# Designing a minibinder against an ArsR family transcriptional regulator

The target is an ArsR family transcriptional regulator from Nitrososphaerota.

Target sequence: MDQQGPRCPIRVTPAMVSGLVEVLELLNGRADVATLVSEAGMESGVVLEILEACESLGLVKVDEGDAILTELGRSFSRRRHSGKIRMLRELAKNAEPFKSIIRYMVQKKDAISVEQICRDLNLCDDSPESITMAKSFLLDWLVTTGYLEYNGEEGLFKVRRGVKVS

Starting binder sequence: SLEEQRRRAKRKARRLVRRNPGSSKARRKAINLIKIYMPLFQQLSKEMRENGDEDEDEDDLEDEDDEEDEDDEE

Backbone model:
């Protein structure tokens, strides 16, 4: 609960991050946050969570009510999909909650359920909705970027071979 | 391909904004184009997971081609 800096909320997906970065690039890399919220056609809390995720990855900086693409954000926008995924792999290792999850999974070495991961890291509550969201979060971010693998028959995540923590 | 569909949406959105500077209507329309094609990102990611690595691409950057030779089959 003592999270001071921005982190990636578990409902935010890489697609949402990519979409916001692309929108900002369309707007020459800078937009008033209130304008983004009003024009996105999405619930305002969701837009703000996407911004927090982007900021946690260093793709966007929020400064005095403006969302501003960083140099990393512009680089991200210029990459095709596979390049975006490789970039997210690099950025996630230094951003929460990915950093903590990766460290935990490396230390465990075994296959672990999403329920256990959530419980041990206090990643989400144990409601079925939150557990489903956390499972998607792990798949979309950490399986896709190559940190974890998922066994759908057993419902278990495991760190991929060769993944190290610093 | 899904990647080409995503690139096409991005180019179309840029053209809308460029042709209508300062228009909030054109801006919202361009944002909606981006949002409609965000699921393509999800599908591309799923394809990467299921088809194994695509490490063979040496160029991570999108094309910088002009918008001049686009088809308008909307």
């Amino acid at each position: 609960m003592d999270q001071q800096g921005p982190r990636c909320p578990i409902r935010v997906t890489p697609a949402m991050v990519s979409g916001l970065v692309e929108v900002l690039e369309l707007l020459n890399g800078r937009a008033d946050v209130a304008t983004l919220v009003s024009e996105a056609g999405m619930e305002s809390g969701v837009v703000l969570e996407i911004l927090e995720a982007c900021e946690s990855l260093g793709l966007v900086k929020v400064d005095e009510g403006d969302a501003i693409l960083t140099e990393l954000g512009r680089s991200f926008s210029r990459r095709r999909h596979s390049g975006k995924i490789r970039m997210l792999r690099e950025l996630a290792k230094n951003a929460e909650p990915f950093k903590s999850i990766i460290r935990y999974m490396v230390q465990k070495k075994d296959a672990i359920s999403v329920e256990q991961i959530c419980r041990d890291l206090n990643l989400c509550d144990d409601s079925p909705e939150s557990i489903t969201m956390a499972k998607s979060f792990l798949l979309d971010w950490l399986v896709t970027t190559g940190y974890l693998e998922y066994n759908g028959e057993e419902g278990l995540f495991k760190v991929r071979r060769g993944v190290k923590v610093s | 391909s899904l990647e080409e569909q995503r690139r096409r949406a991005k180019r179309k959105a840029r053209r809308l904004v460029r042709r209508n500077p300062g228009s909030s209507k054109a801006r919202r329309k361009a944002i909606n184009l981006i949002k409609i094609y965000m699921p393509l990102f999800q599908q591309l990611s799923k394809e990467m997971r299921e088809n194994g690595d695509e490490d063979e691409d040496e160029d991570d950057l999108e094309d910088e081609d002009d918008e001049e030779d686009e088809d308008d089959e909307e």

Each effect reported here rests on an interface score from a structure prediction model, so structures and outcomes alike are computed, not measured.

## Helix 1 against E22 and S77

Against the target, the E3Q + K10R variant is predicted to perform far worse than the starting design, which remains the current lead. Both residues sit on the binder's helix 1. In the lead, E3 hydrogen-bonds to the backbone of the target's H81, while K10 forms a salt bridge with the target's E22 and hydrogen-bonds to S77. The variant gives no pose reliable enough to read, so its contacts can't explain the drop. K10R keeps the positive charge, which suggests that charge alone is not enough here, though E3Q may share the blame.

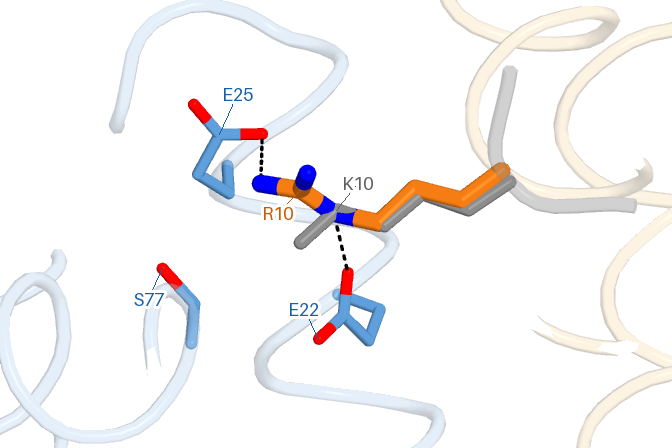
The K10R mutation on the binder, with the old side chain in gray, the new one in orange, and the target's E22, E25 and S77 in blue. These views use one predicted model apiece and draw its polar contacts as dashes; a bond that most other predictions lack is treated as absent in the text.

## The end of helix 2 and the loop beyond it

Under M48I + E54F, binding to the target is predicted to be better, and this variant becomes the current lead. On helix 2, M48 packs against the target's S82 and I85; I48 still reaches I85 and now meets H81. In the loop, E54 has no steady partner, whereas F54 packs against the target's I85, R86 and T145. A likely reason is the added hydrophobic contact, but the two mutations are not separated.

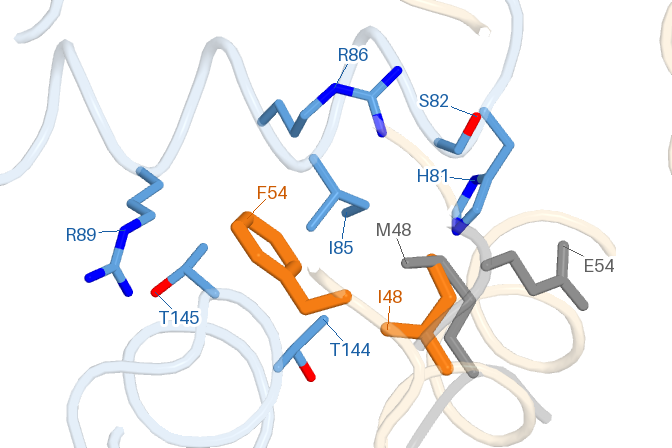
The M48I and E54F mutations, shown with the target's H81, S82, I85, R86, R89, T144 and T145.

## F41, R6 and the surface around H81

The binder is altered by F41W + D63T, and its predicted grip on the target stays about as it was. The current lead is kept. F41, on helix 2, packs against the target's P14, A15, S18, H81 and I85. W41 holds all of these and adds K84 and L88, so one large aromatic residue appears able to stand in for another. In the loop, D63 has no steady contact and T63 merely brushes the target's R80.

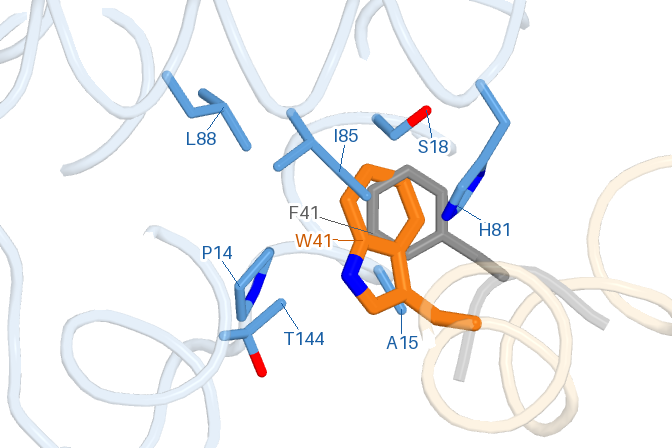
The F41W mutation, shown with the target's P14, A15, S18, H81, I85, L88 and T144.

Against the target, the R6H + L44N variant is predicted to perform far worse than the current lead, which stays in place. On helix 1, R6 makes a salt bridge with the target's E22, despite lying near the like-charged K84; H6 keeps only a hydrogen bond to E22. On helix 2, both L44 and N44 pack against the target's H81. Weaker charge pairing at position 6 and a more polar residue at 44 could each contribute, and the variant cannot divide the loss between them.

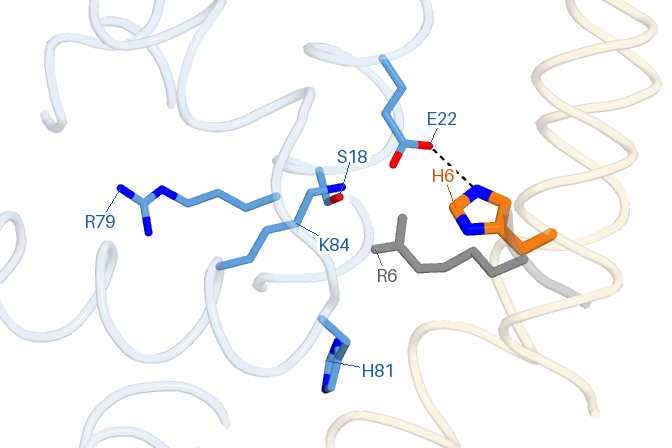
The R6H mutation, shown with the target's S18, E22, R79, H81 and K84.

Under R6I + F41L + Q42R + R49L, binding to the target is predicted to be worse, so the current lead stands. I6 loses the salt bridge with the target's E22 and finds no steady contact. L41 keeps A15 and H81 but gives up P14, S18 and I85. R42 gains a salt bridge with the target's D140, just as L49 abandons the one R49 made there, along with its hydrogen bonds to T144 and the backbone of L139. The loss plausibly reflects fewer polar and packing contacts overall; no single mutation can be blamed.

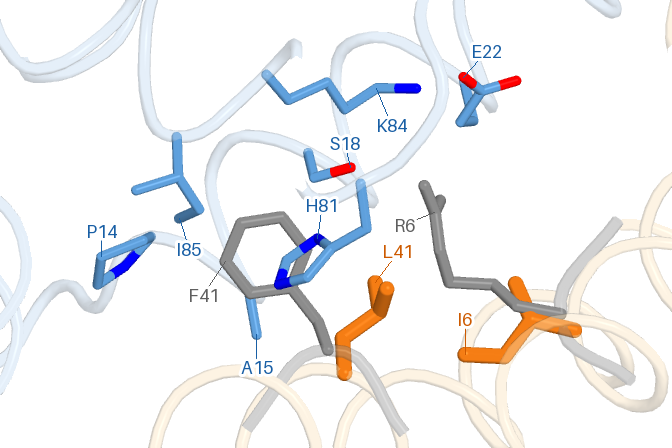
The F41L and R6I mutations, shown with the target's P14, A15, S18, E22, H81, K84 and I85.

## Helix 2 between E39 and D140

The binder is altered by R27F + R49W, and its grip on the target is predicted to be much looser. The current lead is retained. Both positions are on helix 2. F27 still packs against the target's L27 and E39, and adds V23, but cannot form the salt bridge R27 made with E39. W49 loses the salt bridge with D140 and shifts to T145, G146 and R160, with a hydrogen bond to the backbone of T144. Both mutations remove a positive charge that faced an acidic residue, a likely reason for the drop.

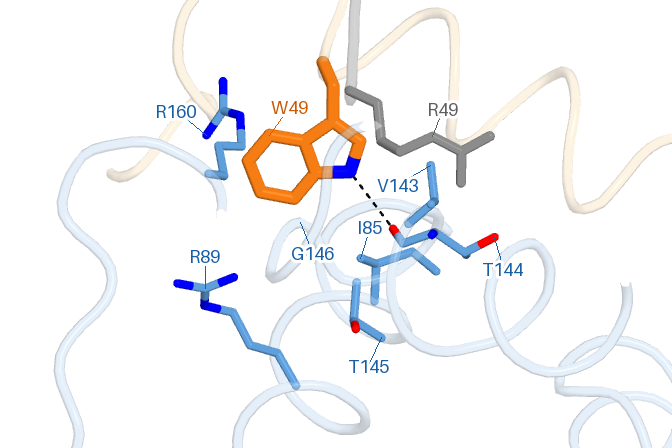
The R49W mutation, with the old binder laid onto the new pose and the target's I85, R89, V143, T144, T145, G146 and R160 drawn.

Against the target, the R28L + D65N variant is predicted to perform worse than the current lead, which is unchanged. R28, on helix 2, packs against the target's E39 and hydrogen-bonds to the backbone of S38. L28 still packs against E39 but, being nonpolar, cannot replace that hydrogen bond. D65, on helix 3, only grazes the target's R78, and N65 has no steady contact. The lost polar contact at 28 may matter, but small shifts elsewhere on helix 1 cloud the reading.

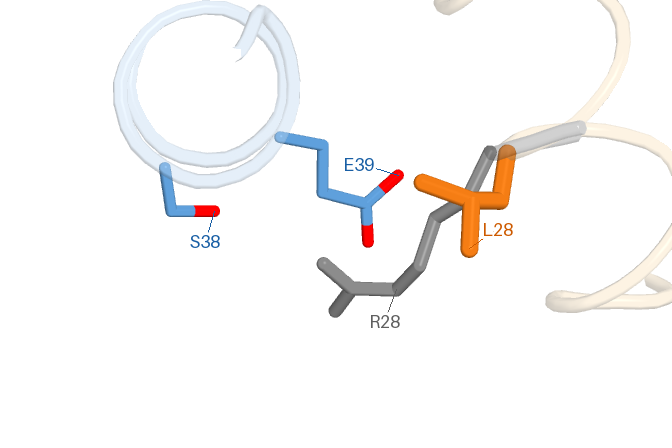
The R28L mutation, shown with the target's S38 and E39.

## The patch around H81 and R80

Under R7L + L44M, binding to the target is predicted to be better, and the variant becomes the current lead. On helix 1, R7 sits close to the target's R80, a like charge; L7 just skims the same residue. On helix 2, M44 packs against the target's H81 as L44 did. Relief of charge repulsion at position 7 is a reasonable inference, although L44M came with it and its share is unknown.

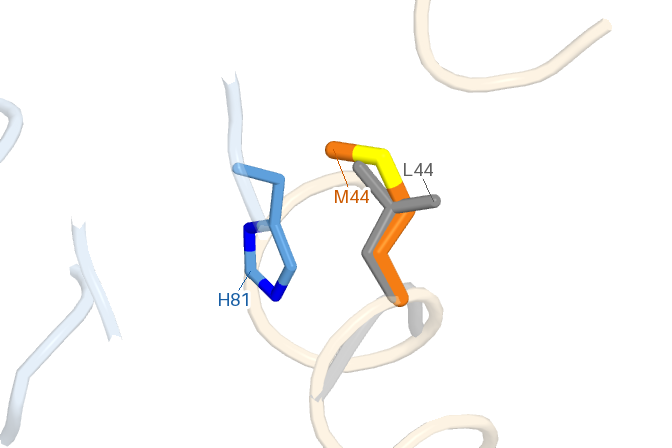
The L44M mutation, shown with the target's H81.

The binder is altered by F41Y + S45E, and its grip on the target is predicted to loosen. The current lead stays. Y41 gains hydrogen bonds to the target's E22 and K84 but no longer packs against P14 or I85. S45 hydrogen-bonds to H81, partly through its own backbone; E45 packs against P14, H81 and T144 without a hydrogen bond. The added polar group at 41 may suit this largely packed site poorly, but S45E could equally be responsible.

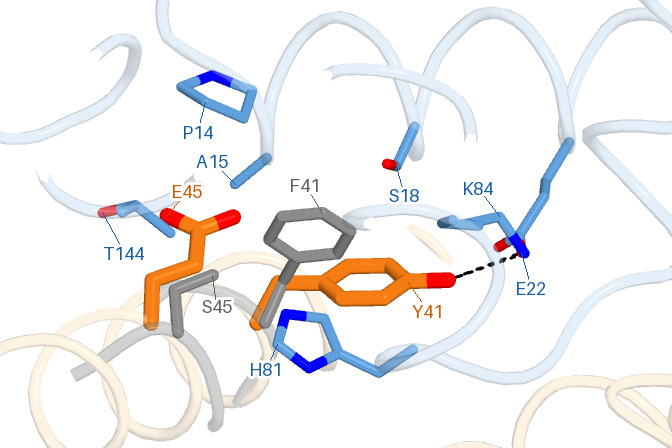
The F41Y and S45E mutations, shown with the target's P14, A15, S18, E22, H81, K84 and T144.

## The acidic loop and helix 2

Against the target, the L61N + E64D variant is predicted to perform on par with the current lead, which is kept. In the loop, L61 packs against the target's R78 and its backbone hydrogen-bonds to R80; N61 has no steady contact. On helix 3, neither E64 nor D64 touches the target steadily. The contacts at 61 therefore seem dispensable in this setting.

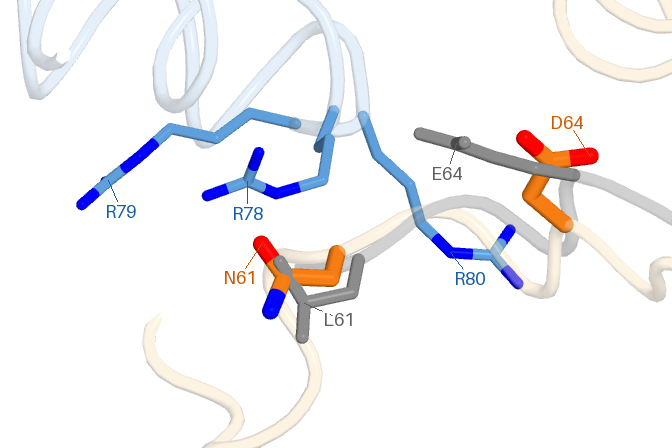
The L61N and E64D mutations, shown with the target's R78, R79 and R80.

Under P39K + S45D + D53E + D55E, binding to the target is predicted to be better, and this variant becomes the current lead. On helix 2, D45 keeps a hydrogen bond to the target's H81 and adds packing against T144, while K39 touches nothing steadily. In the loop, E53 is also without a partner and E55 brushes R86 as D55 did. Elsewhere, R14 on helix 1 gains a salt bridge with the target's E22 and a hydrogen bond to S77, while R28 loses its contacts with S38 and E39. The contacts do not show which mutation drives the gain.

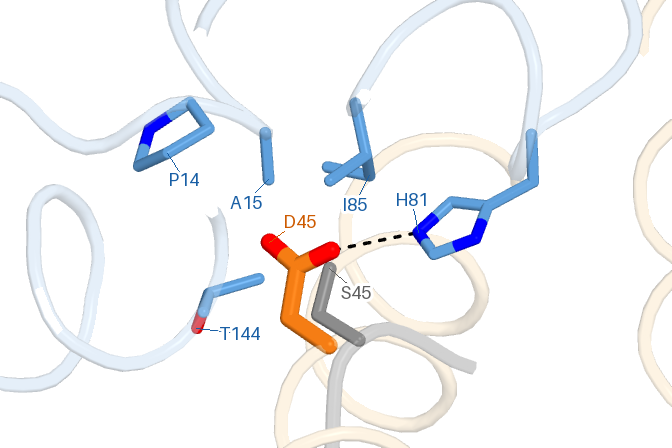
The S45D mutation, shown with the target's P14, A15, H81, I85 and T144.

## Helix 2 facing L26, H81 and D140

The binder is altered by I34S + R49F, and its grip on the target is predicted to be far looser. The current lead holds. S34 still meets the target's G19 and V23 but loses E22, and offers a smaller, more polar surface than I34. R49 packs against L139, V143 and T144, pairs with D140 and hydrogen-bonds to T144; F49 has no steady contact at all. Losing this whole cluster is a probable cause, with I34S a possible second one.

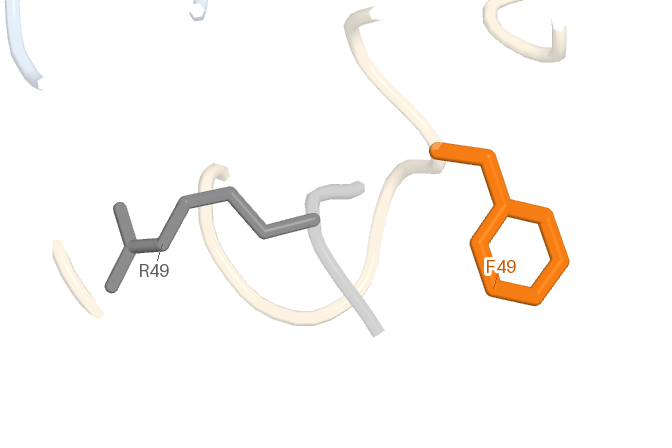
The R49F mutation, with the old binder laid onto the new pose; no target residue is close enough to be drawn.

Against the target, the A30E + D45N variant is predicted to perform far worse than the current lead, which remains. N45 makes the same contacts as D45, a hydrogen bond to the target's H81 and packing against T144. A30 lightly touches the target's L26, whereas E30 packs against it. Placing a charged side chain on a greasy residue is a plausible fault, but the lost negative charge at 45 cannot be excluded.

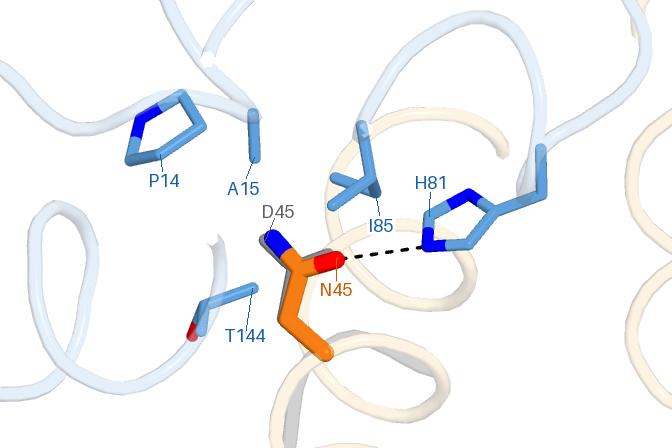
The D45N mutation, shown with the target's P14, A15, H81, I85 and T144.

Under R49Q + E58M, binding to the target is predicted to be essentially unaffected, and the current lead is kept. Q49 gives up the salt bridge with the target's D140 but hydrogen-bonds to both D140 and T144, and still packs against L139 and V143. Its polar side chain seems able to cover for the missing charge. In the loop, E58 only grazes R86, and M58 has no steady contact.

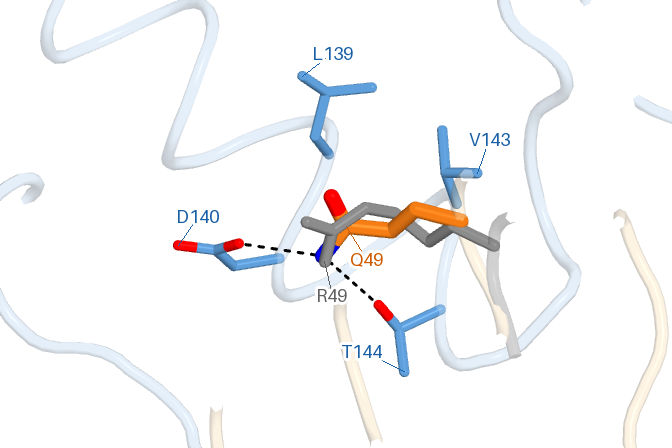
The R49Q mutation, shown with the target's L139, D140, V143 and T144.

## The loop near R86, and helix 2 again

The binder is altered by E56Y + E58W, and its predicted grip on the target stays about as it was. The current lead is unchanged. E56 and Y56 both brush the target's R86; W58 adds light touches on S82 and G83. Bulky aromatic residues gain no firm hold here, consistent with the flat result.

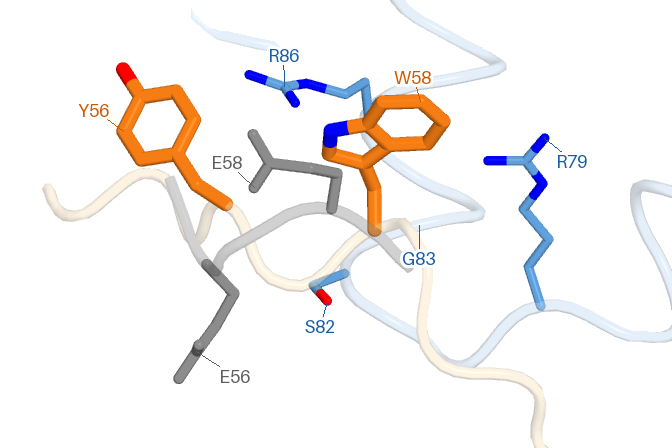
The E58W and E56Y mutations, shown with the target's R79, S82, G83 and R86.

Against the target, the K35H + E55D variant is predicted to perform on par with the current lead, which stays. H35, on helix 2, keeps K35's hydrogen bond to the backbone of the target's A40 and adds packing against M42. The preserved hydrogen bond probably explains the tolerance. In the loop, E55 brushes R86, and D55 has no steady contact.

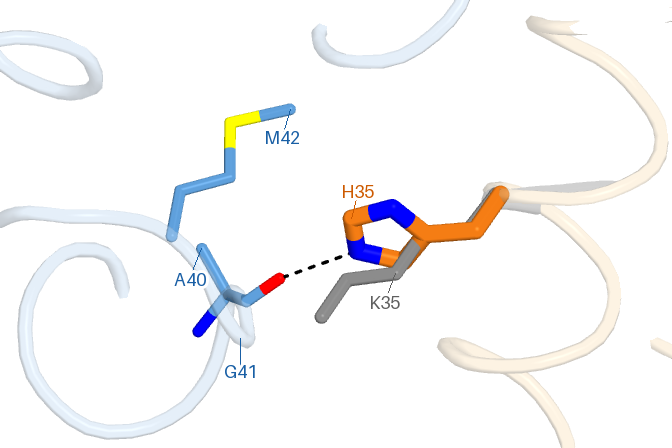
The K35H mutation, shown with the target's A40, G41 and M42.

Under F41M + D60I, binding to the target is predicted to be about the same, so the current lead is kept. M41 holds P14, A15, S18, H81 and K84 on the target, losing only I85, as might be expected of another large nonpolar side chain. In the loop, D60 pairs backbone to backbone with the target's R80; I60 merely skims R78 and R80.

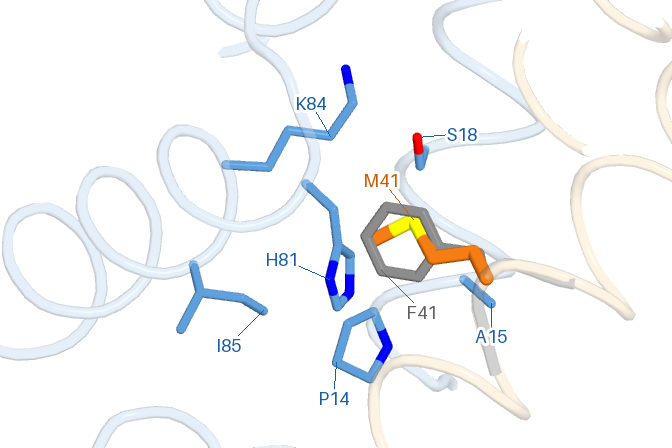
The F41M mutation, shown with the target's P14, A15, S18, H81, K84 and I85.

## The final design

The overall best is the P39K + S45D + D53E + D55E variant, which also carries M48I, E54F, R7L and L44M. It is predicted to bind far better than the starting design.

Final binder sequence: SLEEQRLRAKRKARRLVRRNPGSSKARRKAINLIKIYMKLFQQMDKEIRENGEFEEDEDDLEDEDDEEDEDDEE

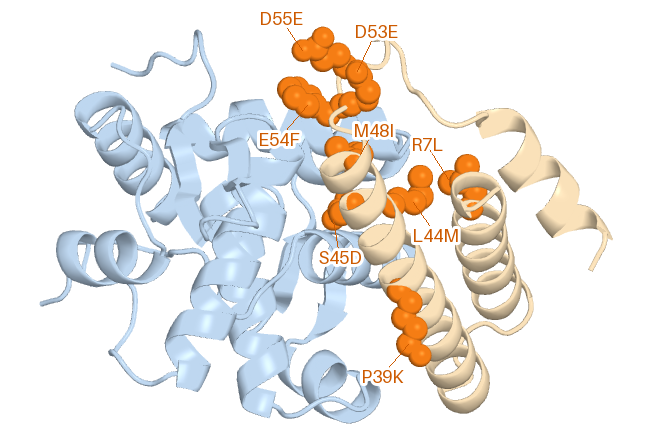
The whole final complex, with the target in pale blue, the binder in pale orange, and side chains that differ from the start as orange spheres.

## What this target wants from a binder

The predictions favor a two-helix grip with greasy centers and charged edges. On helix 1, they favor keeping K10 against the target's E22 and S77, and R6 near E22; replacements at either position came out worse, though always with companions. R14 adds salt bridges with E22 and E25 in the final model.

On helix 2, position 41 favors a large nonpolar side chain over the target's P14, A15, S18 and H81. F, W and M score alike, while variants carrying L or Y fall behind, with other mutations present each time. I34 is best left nonpolar, and A30 small and uncharged, as far as paired mutations can tell.

Position 49 favors a polar side chain that can reach the target's D140 and T144: R and Q both serve, while every variant with L, W or F there is worse. R27 is worth keeping opposite E39. At 45, D appears in the final design, but variants with E or N do worse, so neither acidity nor hydrogen bonding alone explains the preference.

In the loop, F54 is the hydrophobic addition that accompanies a gain, whereas aromatics at 56 and 58 bring none. Positions 55, 58 and 61 tolerate change, and so offer little leverage. The main things to avoid are nonpolar replacements for the arginines facing acidic residues, and an arginine at position 7 beside the target's R80, where leucine came with a gain.